Designing a small helical binder for ParE

The target was the plasmid stabilization system protein ParE from Eubacteriales, or possibly one domain of it. The binder was an 88-residue miniprotein.

Target sequence: MDFDYKVFVTDDAEADLDRFIKYLIEVKMNKQAARNVLDDYDATIERLSIVAGSLKLVDDEDLANLGYRKIRFMKHRYFLLYRVEDDTAIVDAIFHDLQDYENVFKEQHDIH

Starting binder sequence: NLKEYEEKLAKAIKDLLIKLINRFKRFKRRLEFEKMVLKLNKSSGSLKEFIIEVIEAKINFTEKIVKILRKFLEKVEEVLEEIRKELQ

Backbone model:
């Protein structure tokens, strides 16, 4: 029996995605790369709906205590930062692997 | 019993609203992508401007739908919380 999580993507997480897509299109001038990332995002959201509760909490103790987990894109170096409430996975942010996401996210949400 | 049925119905409505919101957000994201690609085309003309206006209208309509669905979702979540408190 498969678990089926509903996925809710916050406005902040959608803004993160928009920023990455705009960068690829407008700065790197690479519309195909942007399309590939968007396709991978959609596939990652679908996978999250199945596996959300089975992935490990993040290594950062503060974020782990708040219930945060991450799921990487399948073909790109991005990940979703999310938490689970009941049967809903709530995606709060999207980061590139090279970002210092623990500090960036804590500053954005006043977490200490 | 009636309260347990109400809880299941409210939960089903919540799940449907989340699925609908996700579908419309995905549609909006794809429209925004197509608009950005079209704007990078250096040609200009009344046809390009018209197509952009159509895409923007679709985005605006989709945003209105999502806003309405989010209001329904907030209400259903309030109702569900009240039902669950009565069931404890």
């Amino acid at each position: 029996m498969d678990f089926d999580y509903k996925v809710f993507v916050t406005d902040d997480a959608e803004a993160d995605l928009d920023r990455f897509i705009k960068y690829l299109i407008e700065v790197k001038m690479n519309k195909q790369a942007a399309r590939n990332v968007l396709d991978d995002y959609d596939a990652t959201i679908e996978r999250l709906s199945i596996v959300a509760g089975s992935l490990k909490l993040v290594d950062d103790e503060d974020l782990a205590n708040l219930g945060y987990r991450k799921i990487r894109f399948m073909k790109h170096r991005y990940f979703l930062l999310y938490r689970v409430e009941d049967d809903t996975a709530i995606v709060d942010a999207i980061f590139h692997d090279l970002q210092d996401y623990e500090n960036v996210f804590k500053e954005q949400h006043d977490i200490h | 019993n009636l309260k347990e049925y109400e809880e299941k119905l409210a939960k089903a409505i919540k799940d449907l609203l989340i699925k609908l919101i996700n579908r419309f957000k995905r549609f909006k994201r794809r429209l925004e992508f197509e608009k950005m690609v079209l704007k990078l085309n250096k040609s200009s003309g009344s046809l390009k401007e018209f197509i952009i206006e159509v895409i923007e209208a679709k985005i605006n309509f989709t945003e209105k739908i999502v806003k309405i669905l989010r209001k329904f979702l907030e209400k259903v979540e309030e109702v569900l919380e009240e039902i669950r408190k009565e069931l404890q």

The site spanned the target's strand around Lys6 to Val9, a helical surface from Asp11 to Asp42, and an acidic turn at Glu85 to Asp87. The binder lay against it mainly with its first helix, while its second helix supplied positions 70 and above. All structures and binding effects described here were predicted by computer, not measured in a laboratory.

Each step made replacements in the parent sequence, meaning the best design up to that point, and was compared with it. Residues below belong to the binder unless assigned to the target.

In the first step, the binder with Ile18His+Val37Phe was predicted to underperform the parent sequence by a wide margin. Ile18 had rested against target Lys6, and Val37 against target Lys31, at opposite ends of the interface. The variant could not be placed reliably on the target. Aromatic rings may have fitted poorly where compact aliphatic side chains had sat, and both replacements were dropped.

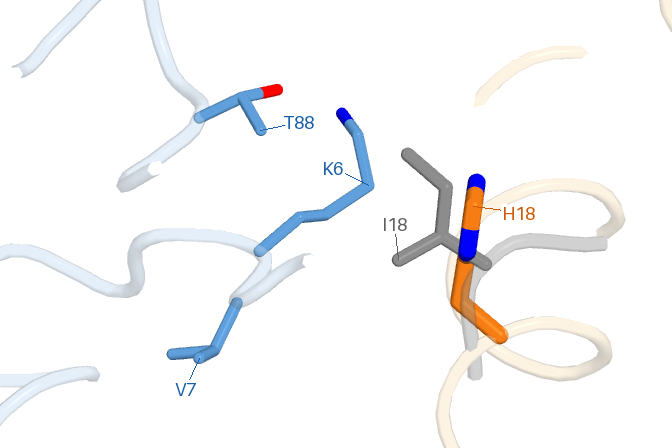
Ile18His near target Lys6, Val7 and Thr88, with the old side chain in gray, the new one in orange and target residues in blue. The close-ups each come from a single predicted structure, whose polar contacts are dashed; the text follows the consensus of the predictions, so the two can differ.

Next, Asp15Thr+Arg29Lys seemed to hurt predicted binding. Asp15 had touched target Lys6, while Arg29 had formed a salt bridge with target Glu14 and lain along target Leu17 and Leu38. Lysine keeps the charge but lacks arginine's broad, flat guanidinium group, which may have mattered on this partly hydrophobic surface. The variant's position was too uncertain to check that idea, and it was set aside.

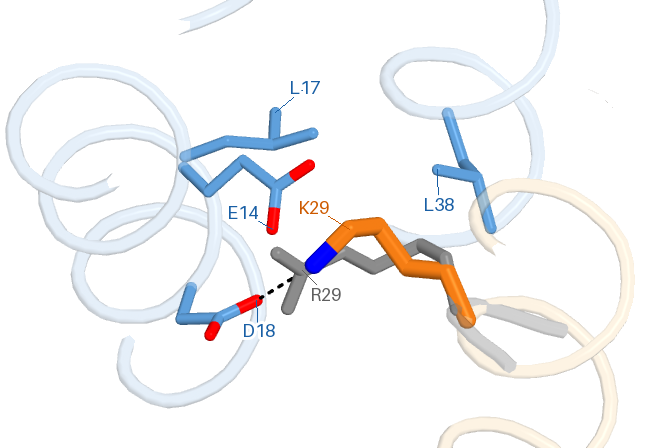
Arg29Lys beside target Glu14, Leu17, Asp18 and Leu38.

The Arg26Met+Arg30Met variant was predicted to bind much less avidly than the parent sequence. Both arginines had paired with target Asp42, and Arg30 also with target Asp39. Methionine offers length without charge, so this acidic patch presumably lost its partners. No dependable complex emerged, and the arginines stayed.

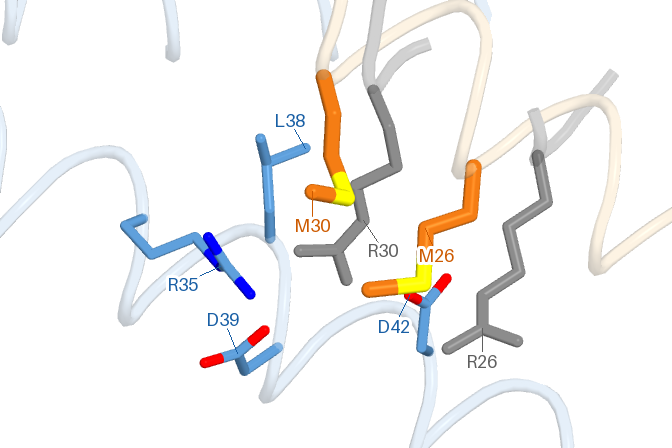
Arg26Met+Arg30Met near target Arg35, Leu38, Asp39 and Asp42.

Lys25Thr+Arg29Asn rendered the binder far less potent at binding in the prediction. Both original residues had formed salt bridges with target Glu14, and Lys25 had also hydrogen-bonded to the backbone of target Val9. The variant had no well-defined placement and was discarded. Two short, neutral side chains probably left that glutamate without a nearby positive charge.

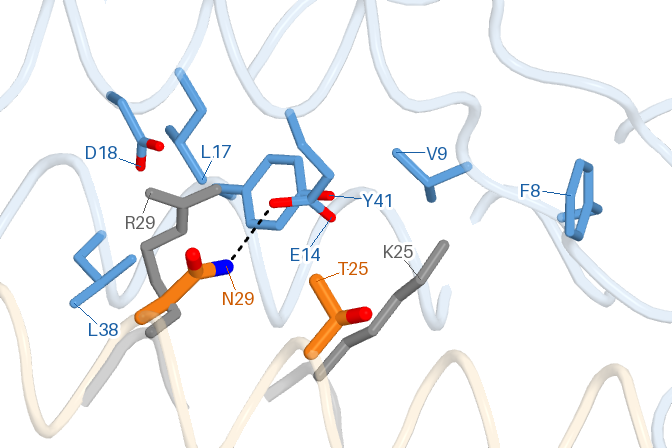
Lys25Thr+Arg29Asn with target Val9, Glu14, Leu17 and Leu38.

Then came Lys19Tyr+Phe33Asp, which sharply worsened predicted binding. Lys19 had touched target Lys6 despite their like charges. Phe33 had nestled among target Ile25, Ala34, Arg35 and Leu38, a largely hydrophobic patch where a carboxylate would be costly to bury. That made Phe33Asp the likelier culprit, although the variant's binding mode was unresolved. Neither replacement was kept.

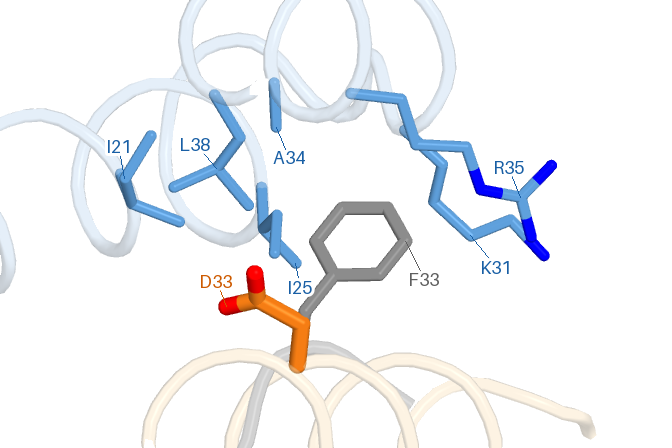
Phe33Asp among target Ile25, Ala34, Arg35 and Leu38.

With Asp15Pro+Phe33Asp included, the binder was expected to fall far short of the parent sequence. Again the ring at position 33 was gone, and again no trustworthy complex formed. This pair, also rejected, did not isolate Phe33Asp either: besides removing the aspartate beside target Lys6, it put a proline inside a helix, where it interrupts backbone hydrogen bonding.

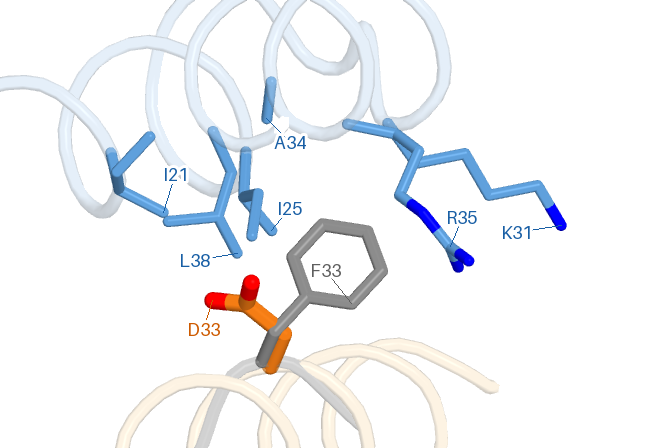
Phe33Asp, with the variant laid onto the parent's pose, near target Ile25, Ala34, Arg35 and Leu38.

The binder with Asp15Ser+Leu73Arg was computed to underperform the parent sequence. Ser15 still touched target Lys6 and removed a negative charge near target Asp87, while Arg73 leaned on target Phe8, which Leu73 had only grazed. However, the salt bridge from Lys11 to target Asp87 disappeared. That loss may have outweighed the local gains, and the parent was retained.

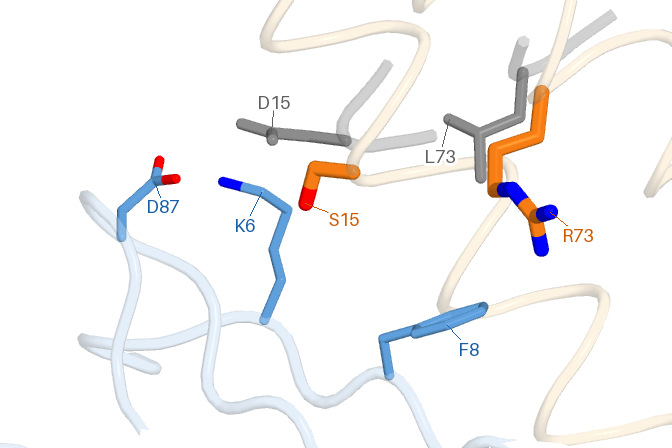
Asp15Ser+Leu73Arg with target Lys6, Phe8 and Asp87.

The following pair, Lys25Gln+Lys28Arg, seemed to help predicted binding greatly. Gln25 stayed against target Glu14 but gave up the lysine's salt bridge and its hydrogen bond to target Val9. Arg28 bridged target Glu14 and Asp18, whereas Lys28 had made no lasting contact. Elsewhere, Arg70 took over the hydrogen bond to the target Val9 backbone, and both it and Ile18 settled against target Phe8. The positive charge had apparently moved to a position that served both carboxylates, though the credit belonged to the pair. This variant became the parent sequence.

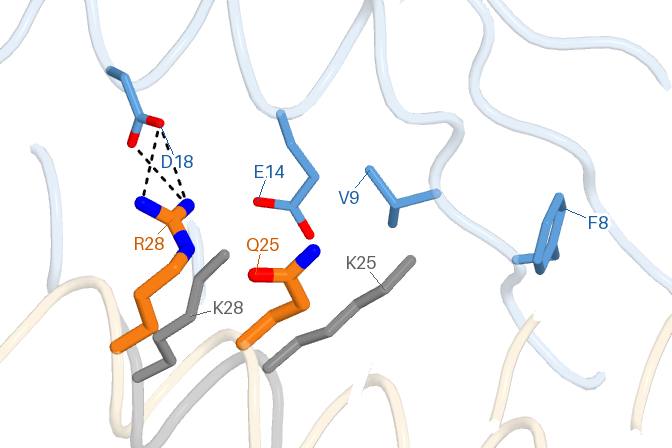
Lys25Gln+Lys28Arg with target Phe8, Val9, Glu14 and Asp18.

The Asp15Glu+Arg84Glu variant was predicted to bind less avidly than this new parent. Asp15 had by now formed a salt bridge with target Lys6, but the longer Glu15 merely touched it. Glu84 lost the arginine's pairing with target Asp86, and Lys11 let go of target Asp87. Reversing a charge beside this acidic turn was plausibly unfavorable, and the pair was dropped.

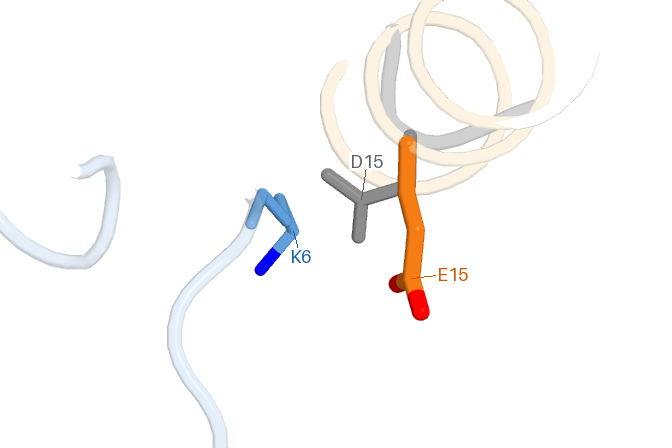
Asp15Glu beside target Lys6.

Leu40Ala+Arg70Asn made the modelled binder less potent at binding. Ala40 scarcely reached target Ile25 and Met29, which Leu40 had covered. Asn70 only brushed target Phe8 and lost the arginine's bonds to target Val9 and Asp11. Ile21 gained contact with target Phe8, but Phe33 lost touch with target Lys31. Both new side chains appeared too short for their sites, and neither was adopted.

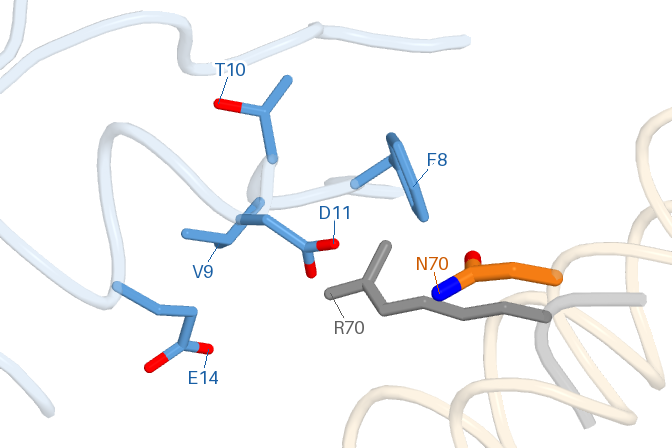
Arg70Asn near target Phe8, Val9, Thr10 and Asp11.

Another step brought Arg28Lys+Arg84Leu, which severely worsened predicted binding. The arginines had engaged separate acidic sites: target Glu14 and Asp18 for Arg28, and target Asp86 for Arg84. The variant could not be positioned with any certainty and was discarded. Leucine cannot form a salt bridge, and lysine at position 28 had found no steady partner in the starting design, suggesting that charge alone was not enough there.

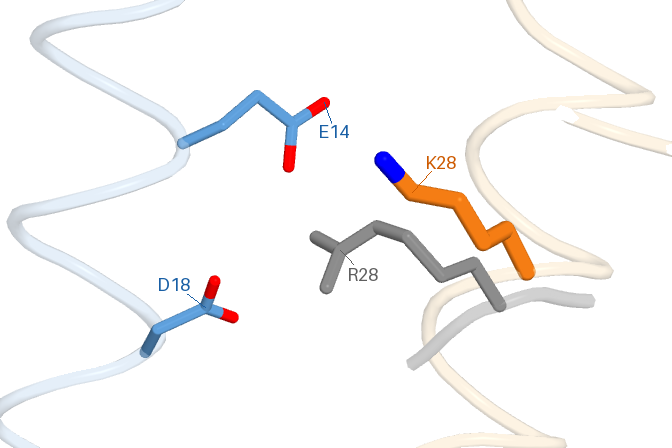
Arg28Lys facing target Glu14 and Asp18.

As long as Lys19Arg+Arg26Met was included, the binder was expected to trail the parent sequence, so the pair was not kept. Lys19 had rested against target Lys6, whereas Arg19 simply brought its positive charge close, which may have been repulsive. Arg26 had hardly touched target Asp42 in this parent, and Met26 did the same, although losing the charge could have weakened longer-range attraction.

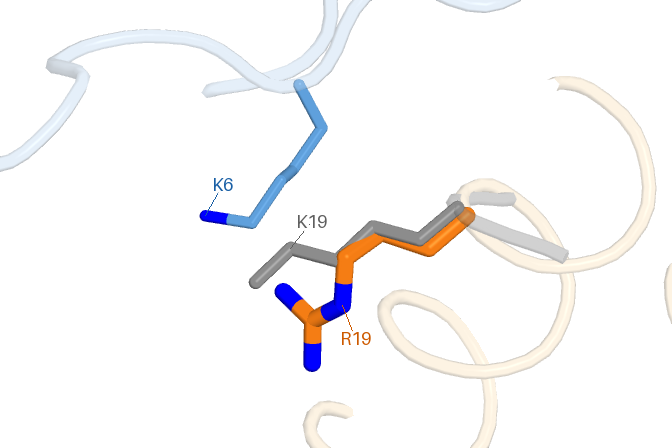
Lys19Arg beside target Lys6.

The binder with Asp15Asn+Arg26Lys roughly matched the parent sequence in predicted binding. Asn15 kept touching target Lys6, losing the salt bridge but also the like-charge encounter with target Asp87. Lys26 paired with target Asp42, and Lys11 gained a salt bridge with target Asp86. Gains and losses may have cancelled, and the parent stayed unchanged.

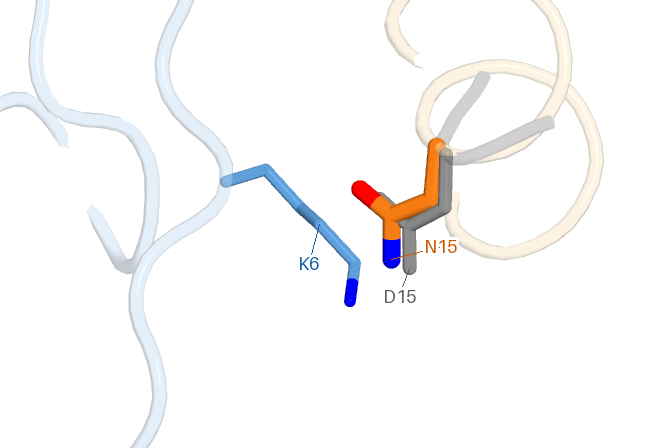
Asp15Asn beside target Lys6.

Leu40Val+Arg84Asn seemed to hurt modelled binding and was set aside. Val40 maintained contact with target Ile25 and Met29 and added target Glu26. Asn84, however, lost the salt bridge to target Asp86, and Lys11 again parted from target Asp87. The contacts pointed more toward a loosened hold on the acidic turn than toward the smaller hydrophobic residue.

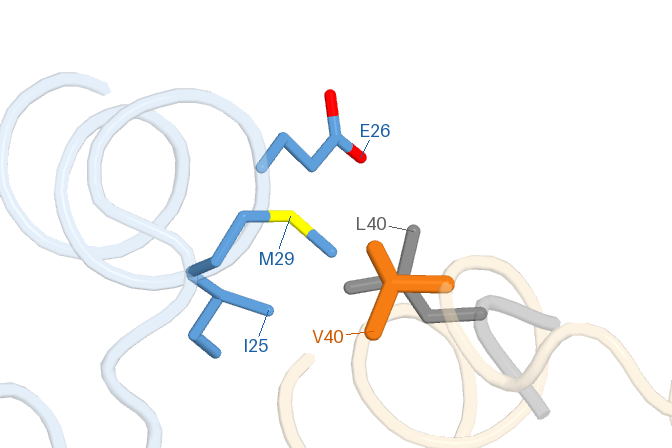
Leu40Val against target Ile25, Glu26 and Met29.

The Arg70Tyr+Leu73Met variant was predicted to bind more avidly than the parent sequence. Tyr70 gave up the salt bridge to target Asp11 but lay across target Phe8, Thr10 and Asp11, hydrogen-bonding to the backbone of target Val9 and Asp11. Met73 touched target Phe8, as Leu73 had in this parent. A broad ring with a hydroxyl probably suited this mix of aromatic surface and exposed backbone, although the methionine's share was not separated. Despite Glu77 moving near the similarly charged target Glu85, this variant became the parent sequence.

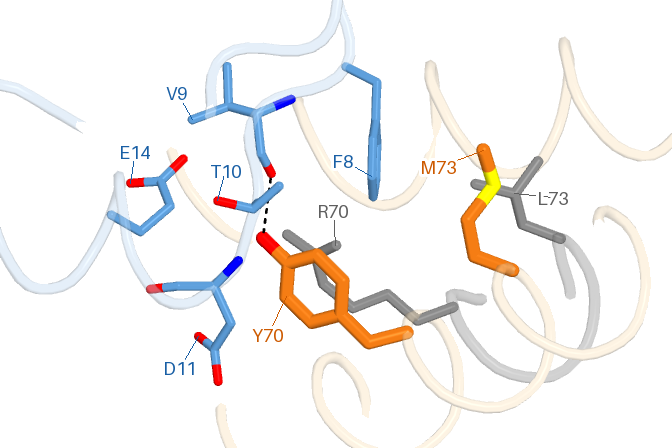
Arg70Tyr+Leu73Met with target Phe8, Val9, Thr10 and Asp11.

Gln25His+Val37Gln rendered the binder much less potent at binding in the prediction and was rejected. His25 still touched target Glu14, and Gln37 still touched target Lys31. Tyr70 lost contact with target Thr10, while Ile21 reached target Phe8 and Glu77 moved away from target Glu85. These modest shifts did not explain so large a decline.

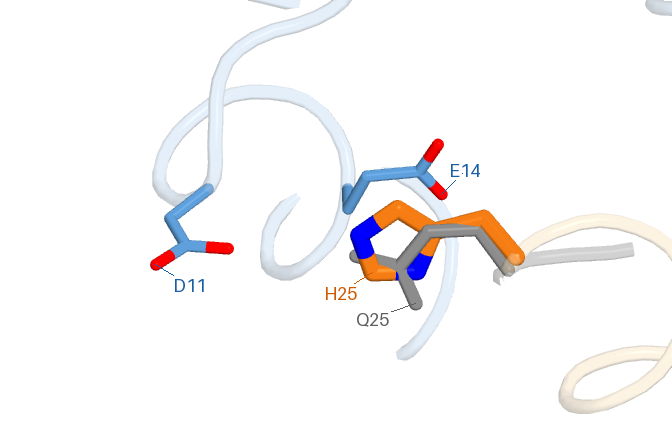
Gln25His near target Asp11 and Glu14.

Asp15Met+Gln25Met also went into this parent, and it greatly worsened predicted binding. Asp15 had sat between target Lys6 and Asp87, and Gln25 against target Glu14. Hydrophobic methionines may have been poor neighbors for these charged groups, but the variant yielded no reliable structure in which to see this. The parent was retained.

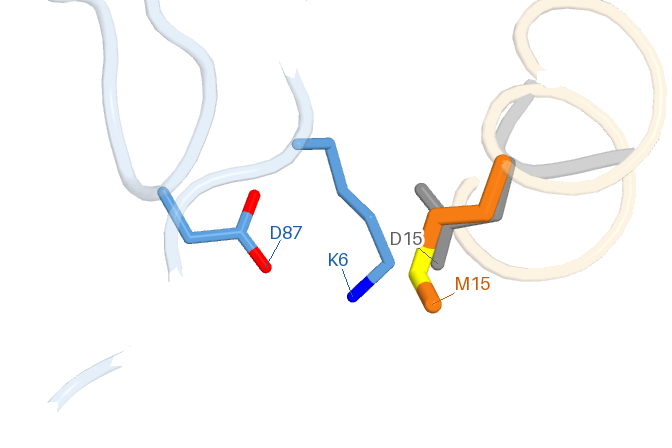
Asp15Met, with the variant laid onto the parent's pose, near target Lys6 and Asp87.

The best design overall carried Lys25Gln+Lys28Arg+Arg70Tyr+Leu73Met. It was predicted to bind far better than the starting binder, with a confidently modelled interface.

Final binder sequence: NLKEYEEKLAKAIKDLLIKLINRFQRFRRRLEFEKMVLKLNKSSGSLKEFIIEVIEAKINFTEKIVKILYKFMEKVEEVLEEIRKELQ

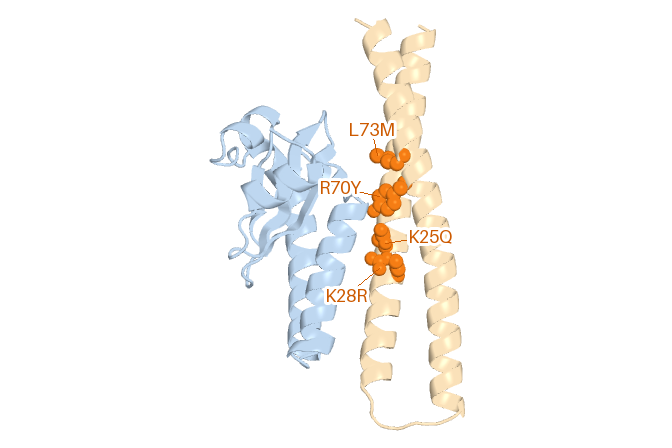
The whole final complex, with the target in pale blue, the binder in pale orange and side chains that differ from the start as orange spheres.

Because replacements came in pairs, the lessons for single positions remained inferences. The predictions favored positive side chains facing the target's acidic patches: arginines at 28 and 29 for target Glu14 and Asp18, arginine or lysine at 26 for target Asp42, and Lys11 and Arg84 for target Asp87 and Asp86. Alongside Arg28, neutral, polar Gln25 was favored next to target Glu14.

They also favored hydrophobic cover in two places. Phe33, Met36, Val37 and Leu40 covered the surface around target Ile25, while Ile18, Tyr70 and Met73 gathered around target Phe8. Tyr70 and Asn22 added hydrogen bonds to the nearby target backbone. Position 15 showed no predicted gain from leaving aspartate, with asparagine the only alternative found in a variant that held level.

The predictions argued against putting a charge at position 33, introducing proline into the first helix, cutting positions 40 and 70 down to short side chains, and removing the positive charge at 84 or at 26 and 30 together. They also cautioned against treating lysine as equivalent to arginine at 28 or 29.